Scientist: The target is the ACB domain of Arabidopsis thaliana acyl-CoA-binding domain-containing protein 4: YPERFYAAASYVGLDGSDSSAKNVISKFPDDTALLLYALYQQATVGPCNTPKPSAWRPVEQSKWKSWQGLGTMPSIEAMRLFVKILEEDDPGWYS

The starting nanobody, numbered sequentially along its chain, is: EVQLVESGGGLVQPGGSLTLSCAASGSPFSNQTMAWYRQAPGKKRELVAGIYDDGSTYYMDSVKGRFTISRDNAKNSVYLQMNSLRAEDTAVYYCAAIFEVNRRPHYWGQGTLVTVSS

Computed backbone of the complex, before any changes:
Amino acid sequence: YPERFYAAASYVGLDGSDSSAKNVISKFPDDTALLLYALYQQATVGPCNTPKPSAWRPVEQSKWKSWQGLGTMPSIEAMRLFVKILEEDDPGWYS
Amino acid sequence: EVQLVESGGGLVQPGGSLTLSCAASGSPFSNQTMAWYRQAPGKKRELVAGIYDDGSTYYMDSVKGRFTISRDNAKNSVYLQMNSLRAEDTAVYYCAAIFEVNRRPHYWGQGTLVTVSS
């Protein structure tokens, strides 16, 4: 399953690769983009391990809160859910 | 993987009461927002009630004052107390785990049928 997750993350533009699809994440509603970010962090890093960002950085606070809200979700579960969300919202992504 | 199993459905008369239960297994339950959905024949599945990990709750307008959602994190269980039942409450009721950020369901139970009929 890791292979399908890595393909999905590269497609969305979250893995840091140089990709012509770097704007794909921006095409989702903001709450979906936050969810995909949070699942990516959970899958690649694990449970949220950083302090809450400054109140002067509201976007970073939203990202942090979304990640923190996944709790102790296992990495493989986060990978599966990442792909599931992408398939639901962009069903042609793989092709 | 999280598994959700509903129970407590059945036949009840209008004005009656019924308690639905949902048992969760897998990931730690205490970190998840849980919800009940229902689907009547020929209709879309609709949100009925939700409960956040901190215990705060929300309800659809048509069930406010009649239904109560609760959770017992020690038992990994969510409950729906349904009072003053009406024929329009007839549906399959589904337990769901949802993402807090957008209330998006990511796990579903198999459903339990509630029939309100005289």

Colleague: Nothing here is measured; both the structures and the effects on binding are computed predictions.

Scientist: With N102L in CDR3, would the binder hold the target more firmly?

Colleague: No, the prediction is far less firmly. The binder's Asn102 rests against the target's Asp31, and with leucine no reliable binding arrangement emerges. A greasy side chain probably makes a poor neighbour for that carboxylate. The start remains the working design.

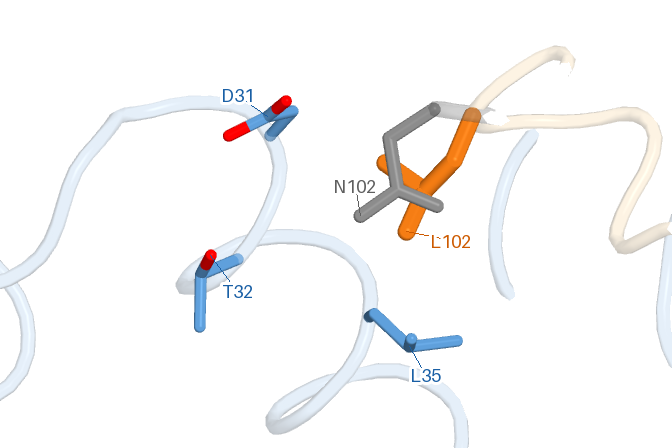
N102L beside target Asp31, Thr32 and Leu35, with the old side chain gray, the new one orange and target residues blue. These views use one predicted model apiece and draw its polar contacts as dashes; the text counts only contacts that most of the models share.

Scientist: Does H106F, also in CDR3, hurt or help?

Colleague: It helps predicted binding. His106 lies against target Leu81 and makes a backbone hydrogen bond with Lys84. Phenylalanine loses that bond but keeps Leu81 and adds Met73, while the binder's Val101 gains contact with target Ser66. A nonpolar ring plausibly suits methionine and leucine better. This mutant becomes the working design.

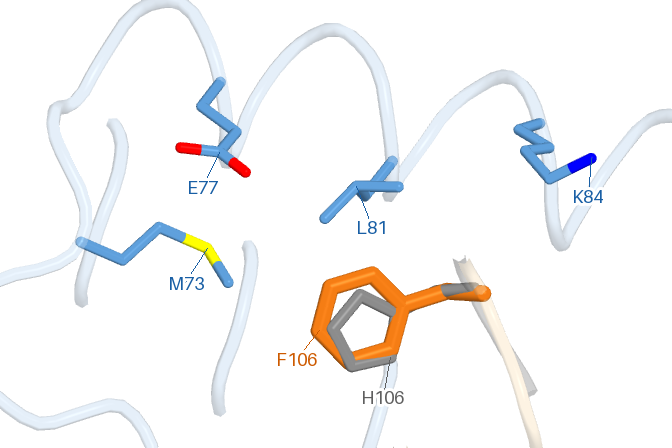
H106F with target Met73, Glu77, Leu81 and Lys84.

Scientist: With Phe106 in place, how does N102L affect the favourability of binding?

Colleague: It drops sharply in the model. Asparagine's contact with target Asp31 again gives way to an uncertain placement, so Phe106 does not rescue this swap.

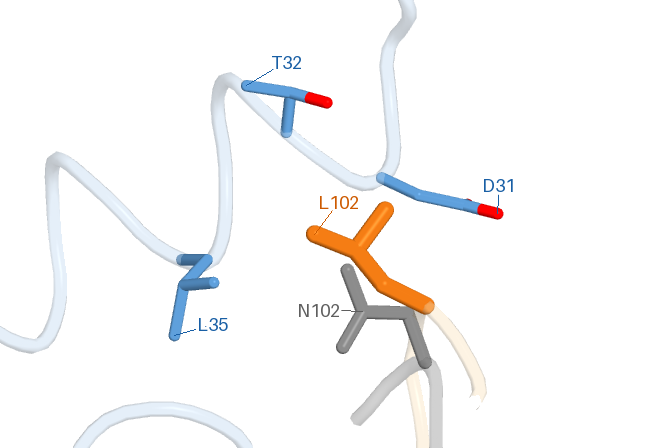
N102L near target Asp31, Thr32 and Leu35.

Scientist: How does the CDR3 mutant R104E compare with the working design in affinity?

Colleague: Its predicted affinity falls far short. Arg104 leans on target Ile85 and forms salt bridges with Glu88 and Asp89. With glutamate, no convincing complex forms, probably because a negative charge now faces two acidic residues. Arginine stays.

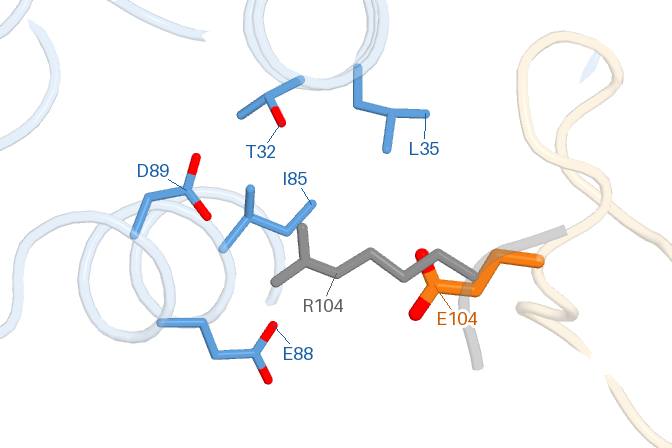
R104E with target Ile85, Glu88 and Asp89.

Scientist: Any binding benefit from P28H/Q32R in CDR1?

Colleague: Yes, a predicted benefit. Pro28 only grazes target Thr72, whereas His28 hydrogen-bonds to it and sits against both Thr72 and Pro74 in a target loop. Gln32 hardly reaches target Met73, whereas Arg32 forms a salt bridge with Glu77. The binder's Ser27 loses its hydrogen bond to that glutamate, and its Val101 leaves target Ser66. Two marginal contacts become specific ones, though this mutant cannot divide the credit. Both swaps carry forward.

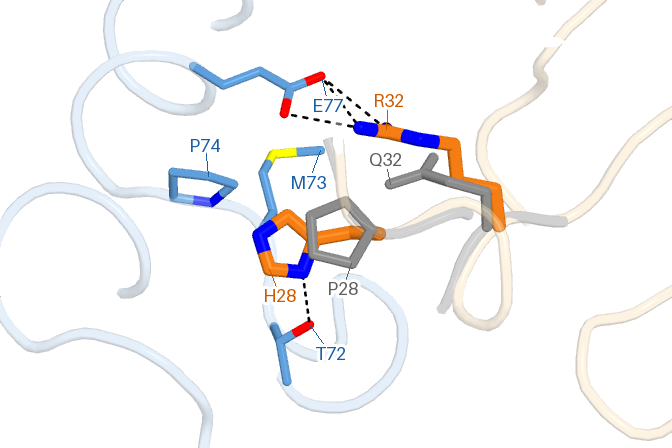
P28H/Q32R with target Thr72, Met73, Pro74 and Glu77.

Scientist: Would F99M/N102E in CDR3 give a firmer hold?

Colleague: No, a much looser one is expected. Phe99 nestles among target Leu35, Leu39, Leu70, Leu81 and Ile85, while the binder's Asn102 meets target Asp31. The mutant cannot be placed with confidence. Losing the ring, adding an acid near Asp31, or both could be responsible, and neither swap is kept.

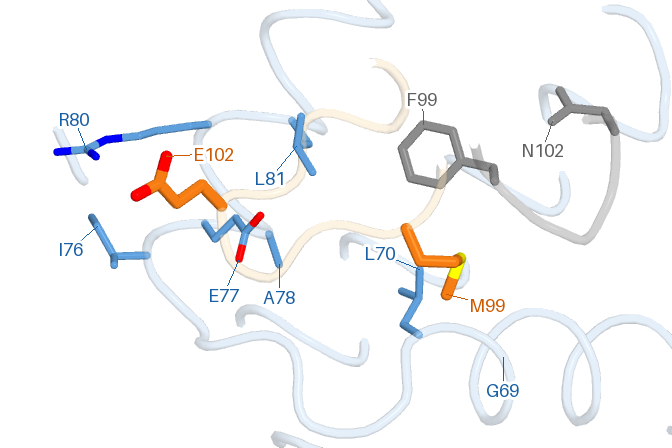
F99M/N102E laid onto the earlier design's pose, with target Leu70, Glu77, Arg80 and Leu81.

Scientist: Does F99V alone help or hurt?

Colleague: It hurts predicted binding badly. Phenylalanine's fit in the target's hydrophobic cluster is replaced by no dependable fit at all. Valine is also nonpolar, but probably too short to span those leucines and Ile85. Phe99 stays.

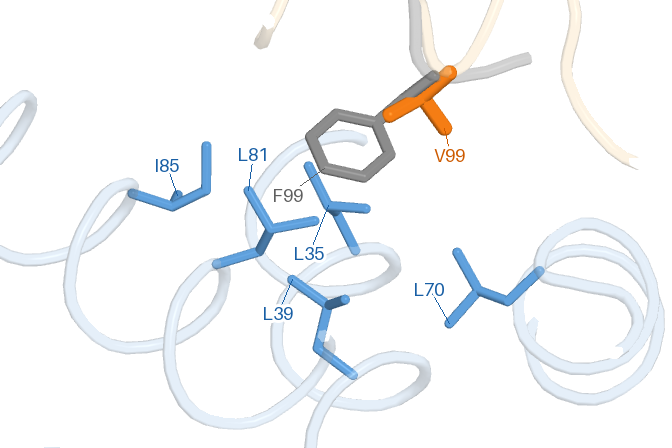
F99V laid onto the earlier design's pose, among target Leu35, Leu39, Leu70, Leu81 and Ile85.

Scientist: What does R104Q do to the thermodynamic favourability of binding?

Colleague: Computed favourability goes down steeply, and the binder's position becomes uncertain. Glutamine is polar but cannot replace arginine's salt bridges to target Glu88 and Asp89. This suggests that avoiding repulsion is not enough, and that the attraction itself matters.

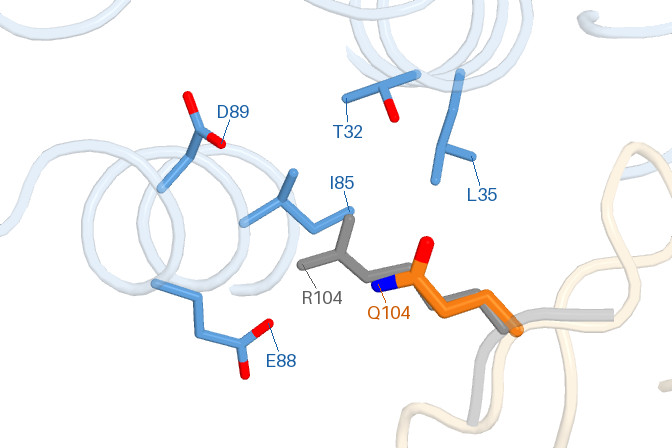
R104Q near target Ile85, Glu88 and Asp89.

Scientist: How does N102D measure up against the working design?

Colleague: It falls well short in modelled affinity. Aspartate still touches target Asp31, as asparagine does, while the binder's Tyr107 loses contact with target Leu81. The shape barely changes, so repulsion between two acids is a likely cause. Together with the leucine result, this points to a neutral, polar residue, and Asn102 stays.

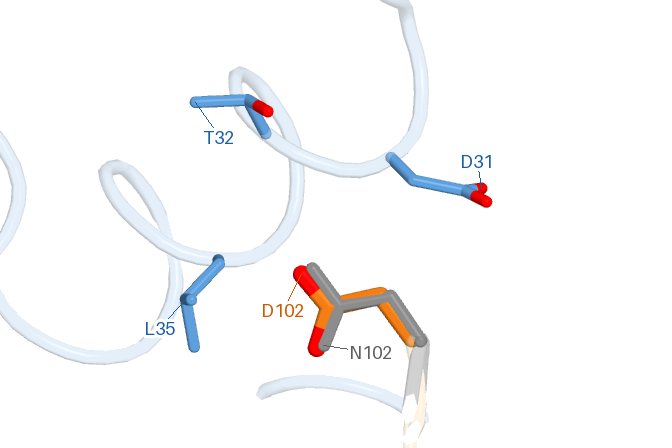
N102D beside target Asp31, Thr32 and Leu35.

Scientist: Is anything gained from R32W?

Colleague: Nothing; it is a large predicted liability. Arginine's salt bridge with target Glu77 becomes a glancing touch, and the binder's Tyr107 comes away from target Leu81. Tryptophan's bulk apparently cannot substitute for charge pairing, so Arg32 remains.

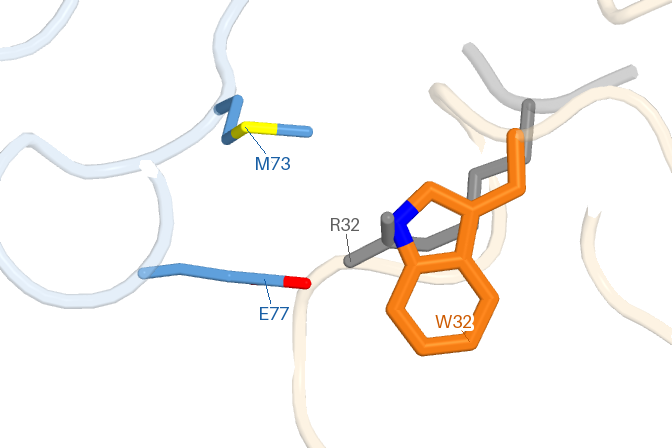
R32W with target Met73 and Glu77.

Scientist: Would the binder grip more firmly with R104T?

Colleague: No, far less firmly, according to the model, which finds no trustworthy docking. Threonine is short and neutral, so it presumably offers neither arginine's reach across target Ile85 nor its charge for Glu88 and Asp89.

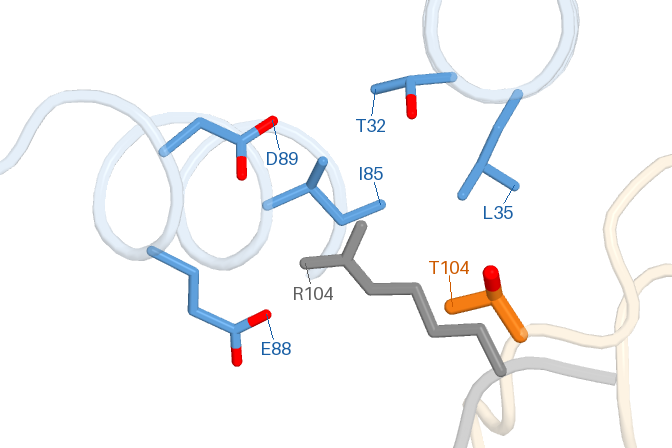
R104T with target Ile85, Glu88 and Asp89.

Scientist: Say whether F99S/E100R in CDR3 hurts or helps.

Colleague: It is predicted to hurt greatly. Phe99 fills the target's hydrophobic cluster, while the binder's Glu100 only brushes target Gly69; the mutant has no well-defined placement. A small polar serine seems ill suited to that cluster, in line with the valine result, but the charge reversal may contribute too. Both swaps are dropped.

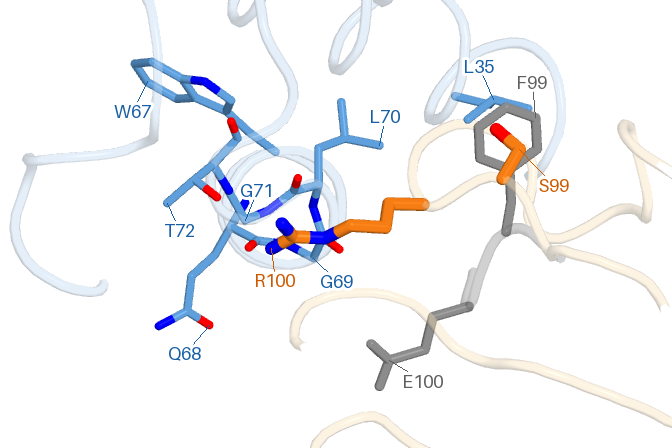
F99S/E100R laid onto the earlier design's pose, with target Leu35, Trp67, Gly69 and Leu70.

Scientist: How is the favourability of binding affected by F106L?

Colleague: It goes down in the prediction. Leucine keeps the ring's contact with target Leu81 and adds Leu35, but other contacts shift. The binder's Phe99 trades target Leu39 for Ser66 and Gly69, and its Asn102 gains a hydrogen bond to the backbone of target Asp31. In CDR1, Asn31 loses its hydrogen bond to target Thr72, and Arg32 its salt bridge to target Glu77. The nonpolar ring may seat the binder so that both loops engage. Phe106 is retained.

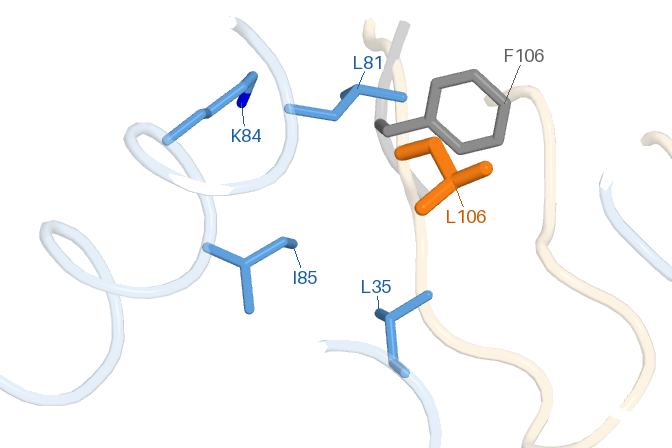
F106L with target Leu35, Leu81, Lys84 and Ile85.

Scientist: Where does R104H stand in affinity next to the working design?

Colleague: Far below it, as predicted affinity goes, with no credible bound arrangement. Histidine is shorter than arginine and mostly uncharged at neutral pH, so it is probably a poor partner for target Glu88 and Asp89.

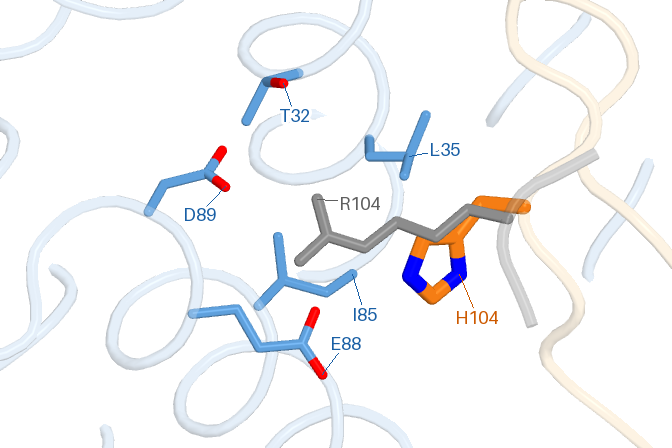
R104H near target Ile85, Glu88 and Asp89.

Scientist: Any benefit from E100G/V101I in CDR3?

Colleague: None; the pair is a severe liability in the model. The binder's Glu100 skims target Gly69 and its Val101 lies on target Leu34 and Leu35, but the mutant's position is unresolved. Those contacts do not explain so large a loss. Glycine might loosen the loop, or isoleucine crowd it. Neither is kept.

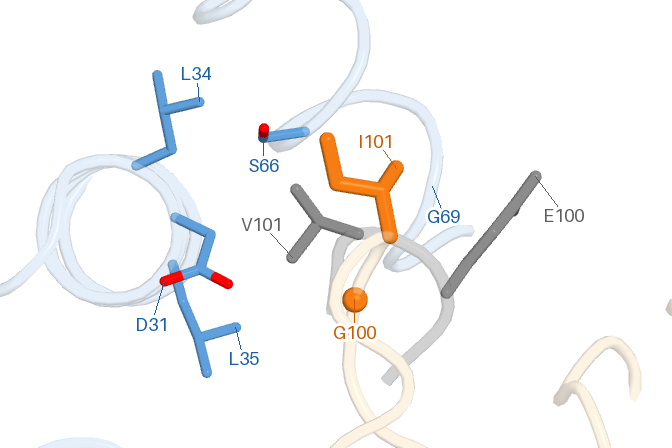
E100G/V101I laid onto the earlier design's pose, with target Leu34, Leu35, Ser66 and Gly69.

Scientist: Would S27F/V101N, spanning CDR1 and CDR3, tighten the hold?

Colleague: No, the expected hold is weaker. Binder position 27 stays peripheral, exchanging a faint touch on target Pro74 for one on Glu77. Asn101 gives up valine's packing on target Leu34 and Leu35, instead resting on Ser66 and hydrogen-bonding to it and to the Asp31 backbone. The binder's His28 loses its bond and packing with target Thr72, and its Arg32 leaves the Glu77 salt bridge to touch target Leu70 and bond to its backbone. The new bonds apparently do not repay these losses, and the working design stands.

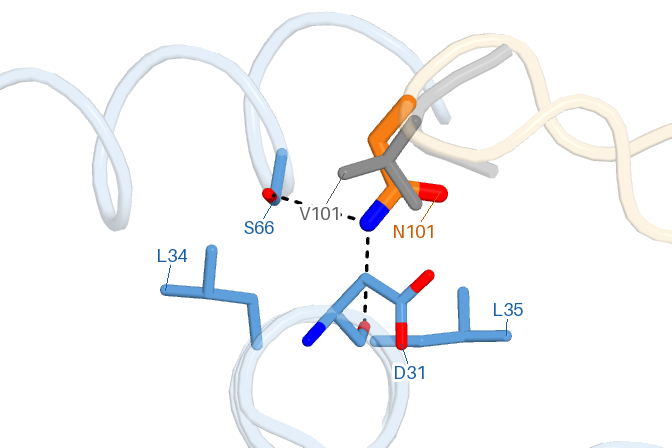
V101N with target Asp31, Leu34, Leu35 and Ser66.

Scientist: Does R104N help or hurt?

Colleague: It hurts heavily in the prediction, leaving no settled complex. Like glutamine, asparagine lacks the charge to pair with target Glu88 and Asp89, and it has even less length to lay against Ile85. Arg104 stays.

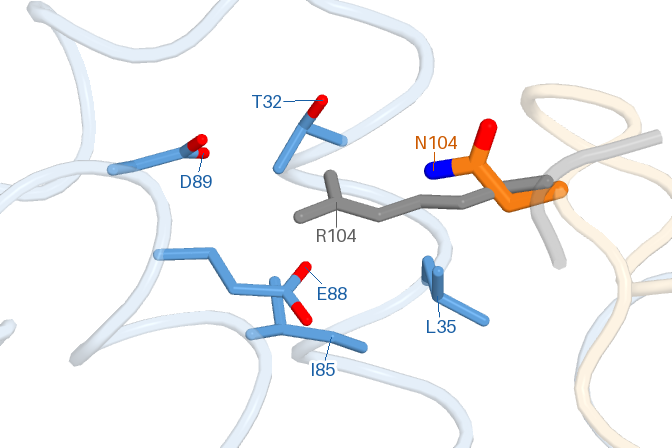
R104N with target Ile85, Glu88 and Asp89.

Scientist: How does N31S in CDR1 change the favourability of binding?

Colleague: Predicted favourability goes up. The binder's Asn31 hydrogen-bonds to target Thr72. Serine does too, while adding a bond to that residue's backbone and tucking against Gly71. Its smaller side chain probably lets the hydroxyl sit closer to the target loop. Ser31 joins the working design.

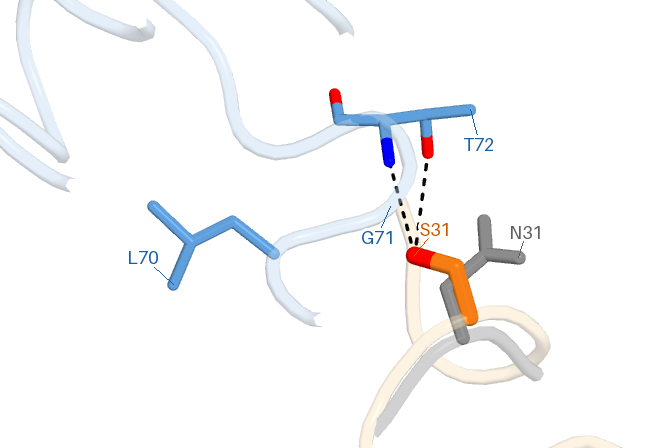
N31S beside target Leu70, Gly71 and Thr72.

Scientist: How does the CDR3 mutant V101I/Y107E compare with that design?

Colleague: It falls short in computed affinity. Ile101 keeps only target Leu34 of valine's two leucine contacts. The binder's Tyr107 hydrogen-bonds to target Glu77 and lies against Glu77 and Leu81; glutamate instead forms a salt bridge with target Arg80. The binder's His28 also shifts its hydrogen bonding from target Thr72 to Glu77, and its Phe106 loses target Met73. Lost packing may outweigh the new charge pair, though neither swap is tested alone. Both are dropped.

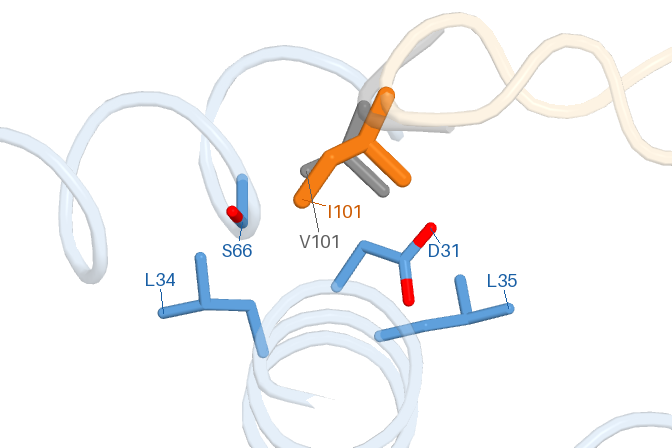
V101I with target Asp31, Leu34, Leu35 and Ser66.

Scientist: Which design ranks highest overall?

Colleague: The one carrying P28H/N31S/Q32R/H106F. It is predicted to bind far better than the start, with moderate confidence in its interface: EVQLVESGGGLVQPGGSLTLSCAASGSHFSSRTMAWYRQAPGKKRELVAGIYDDGSTYYMDSVKGRFTISRDNAKNSVYLQMNSLRAEDTAVYYCAAIFEVNRRPFYWGQGTLVTVSS

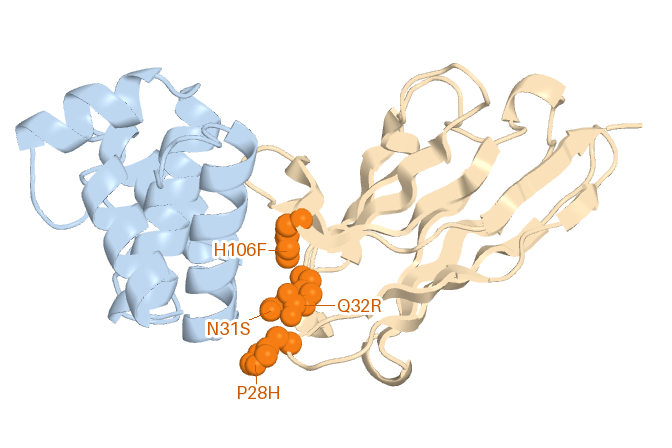
The whole final complex, with the target pale blue, the binder pale orange and side chains that differ from the start as orange spheres.

Scientist: What does this target want from a binder?

Colleague: The predictions favour a hydrophobic centre flanked by positive charges. In CDR3, Phe99 supplies a large nonpolar ring for target Leu35, Leu39, Leu70, Leu81 and Ile85. Around it, the binder's Val101 covers target Leu34 and Leu35, its Phe106 covers Met73 and Leu81, and its Tyr107 joins packing on Leu81 with a hydrogen bond to Glu77.

The target's acids are best met by long, positive side chains: Arg104 for Glu88 and Asp89, and Arg32 for Glu77. Beside target Asp31, the neutral amide of Asn102 fares best among the residues tried. The target loop from Gly71 to Pro74 suits close hydrogen-bonding partners in CDR1, here His28 and the small Ser31.

The predictions argue against shrinking binder position 99, putting a neutral or acidic residue at 104, placing leucine or an acid at 102, or using tryptophan at 32. They also disfavour gaining new contacts at the cost of CDR1's links to target Thr72 and Glu77.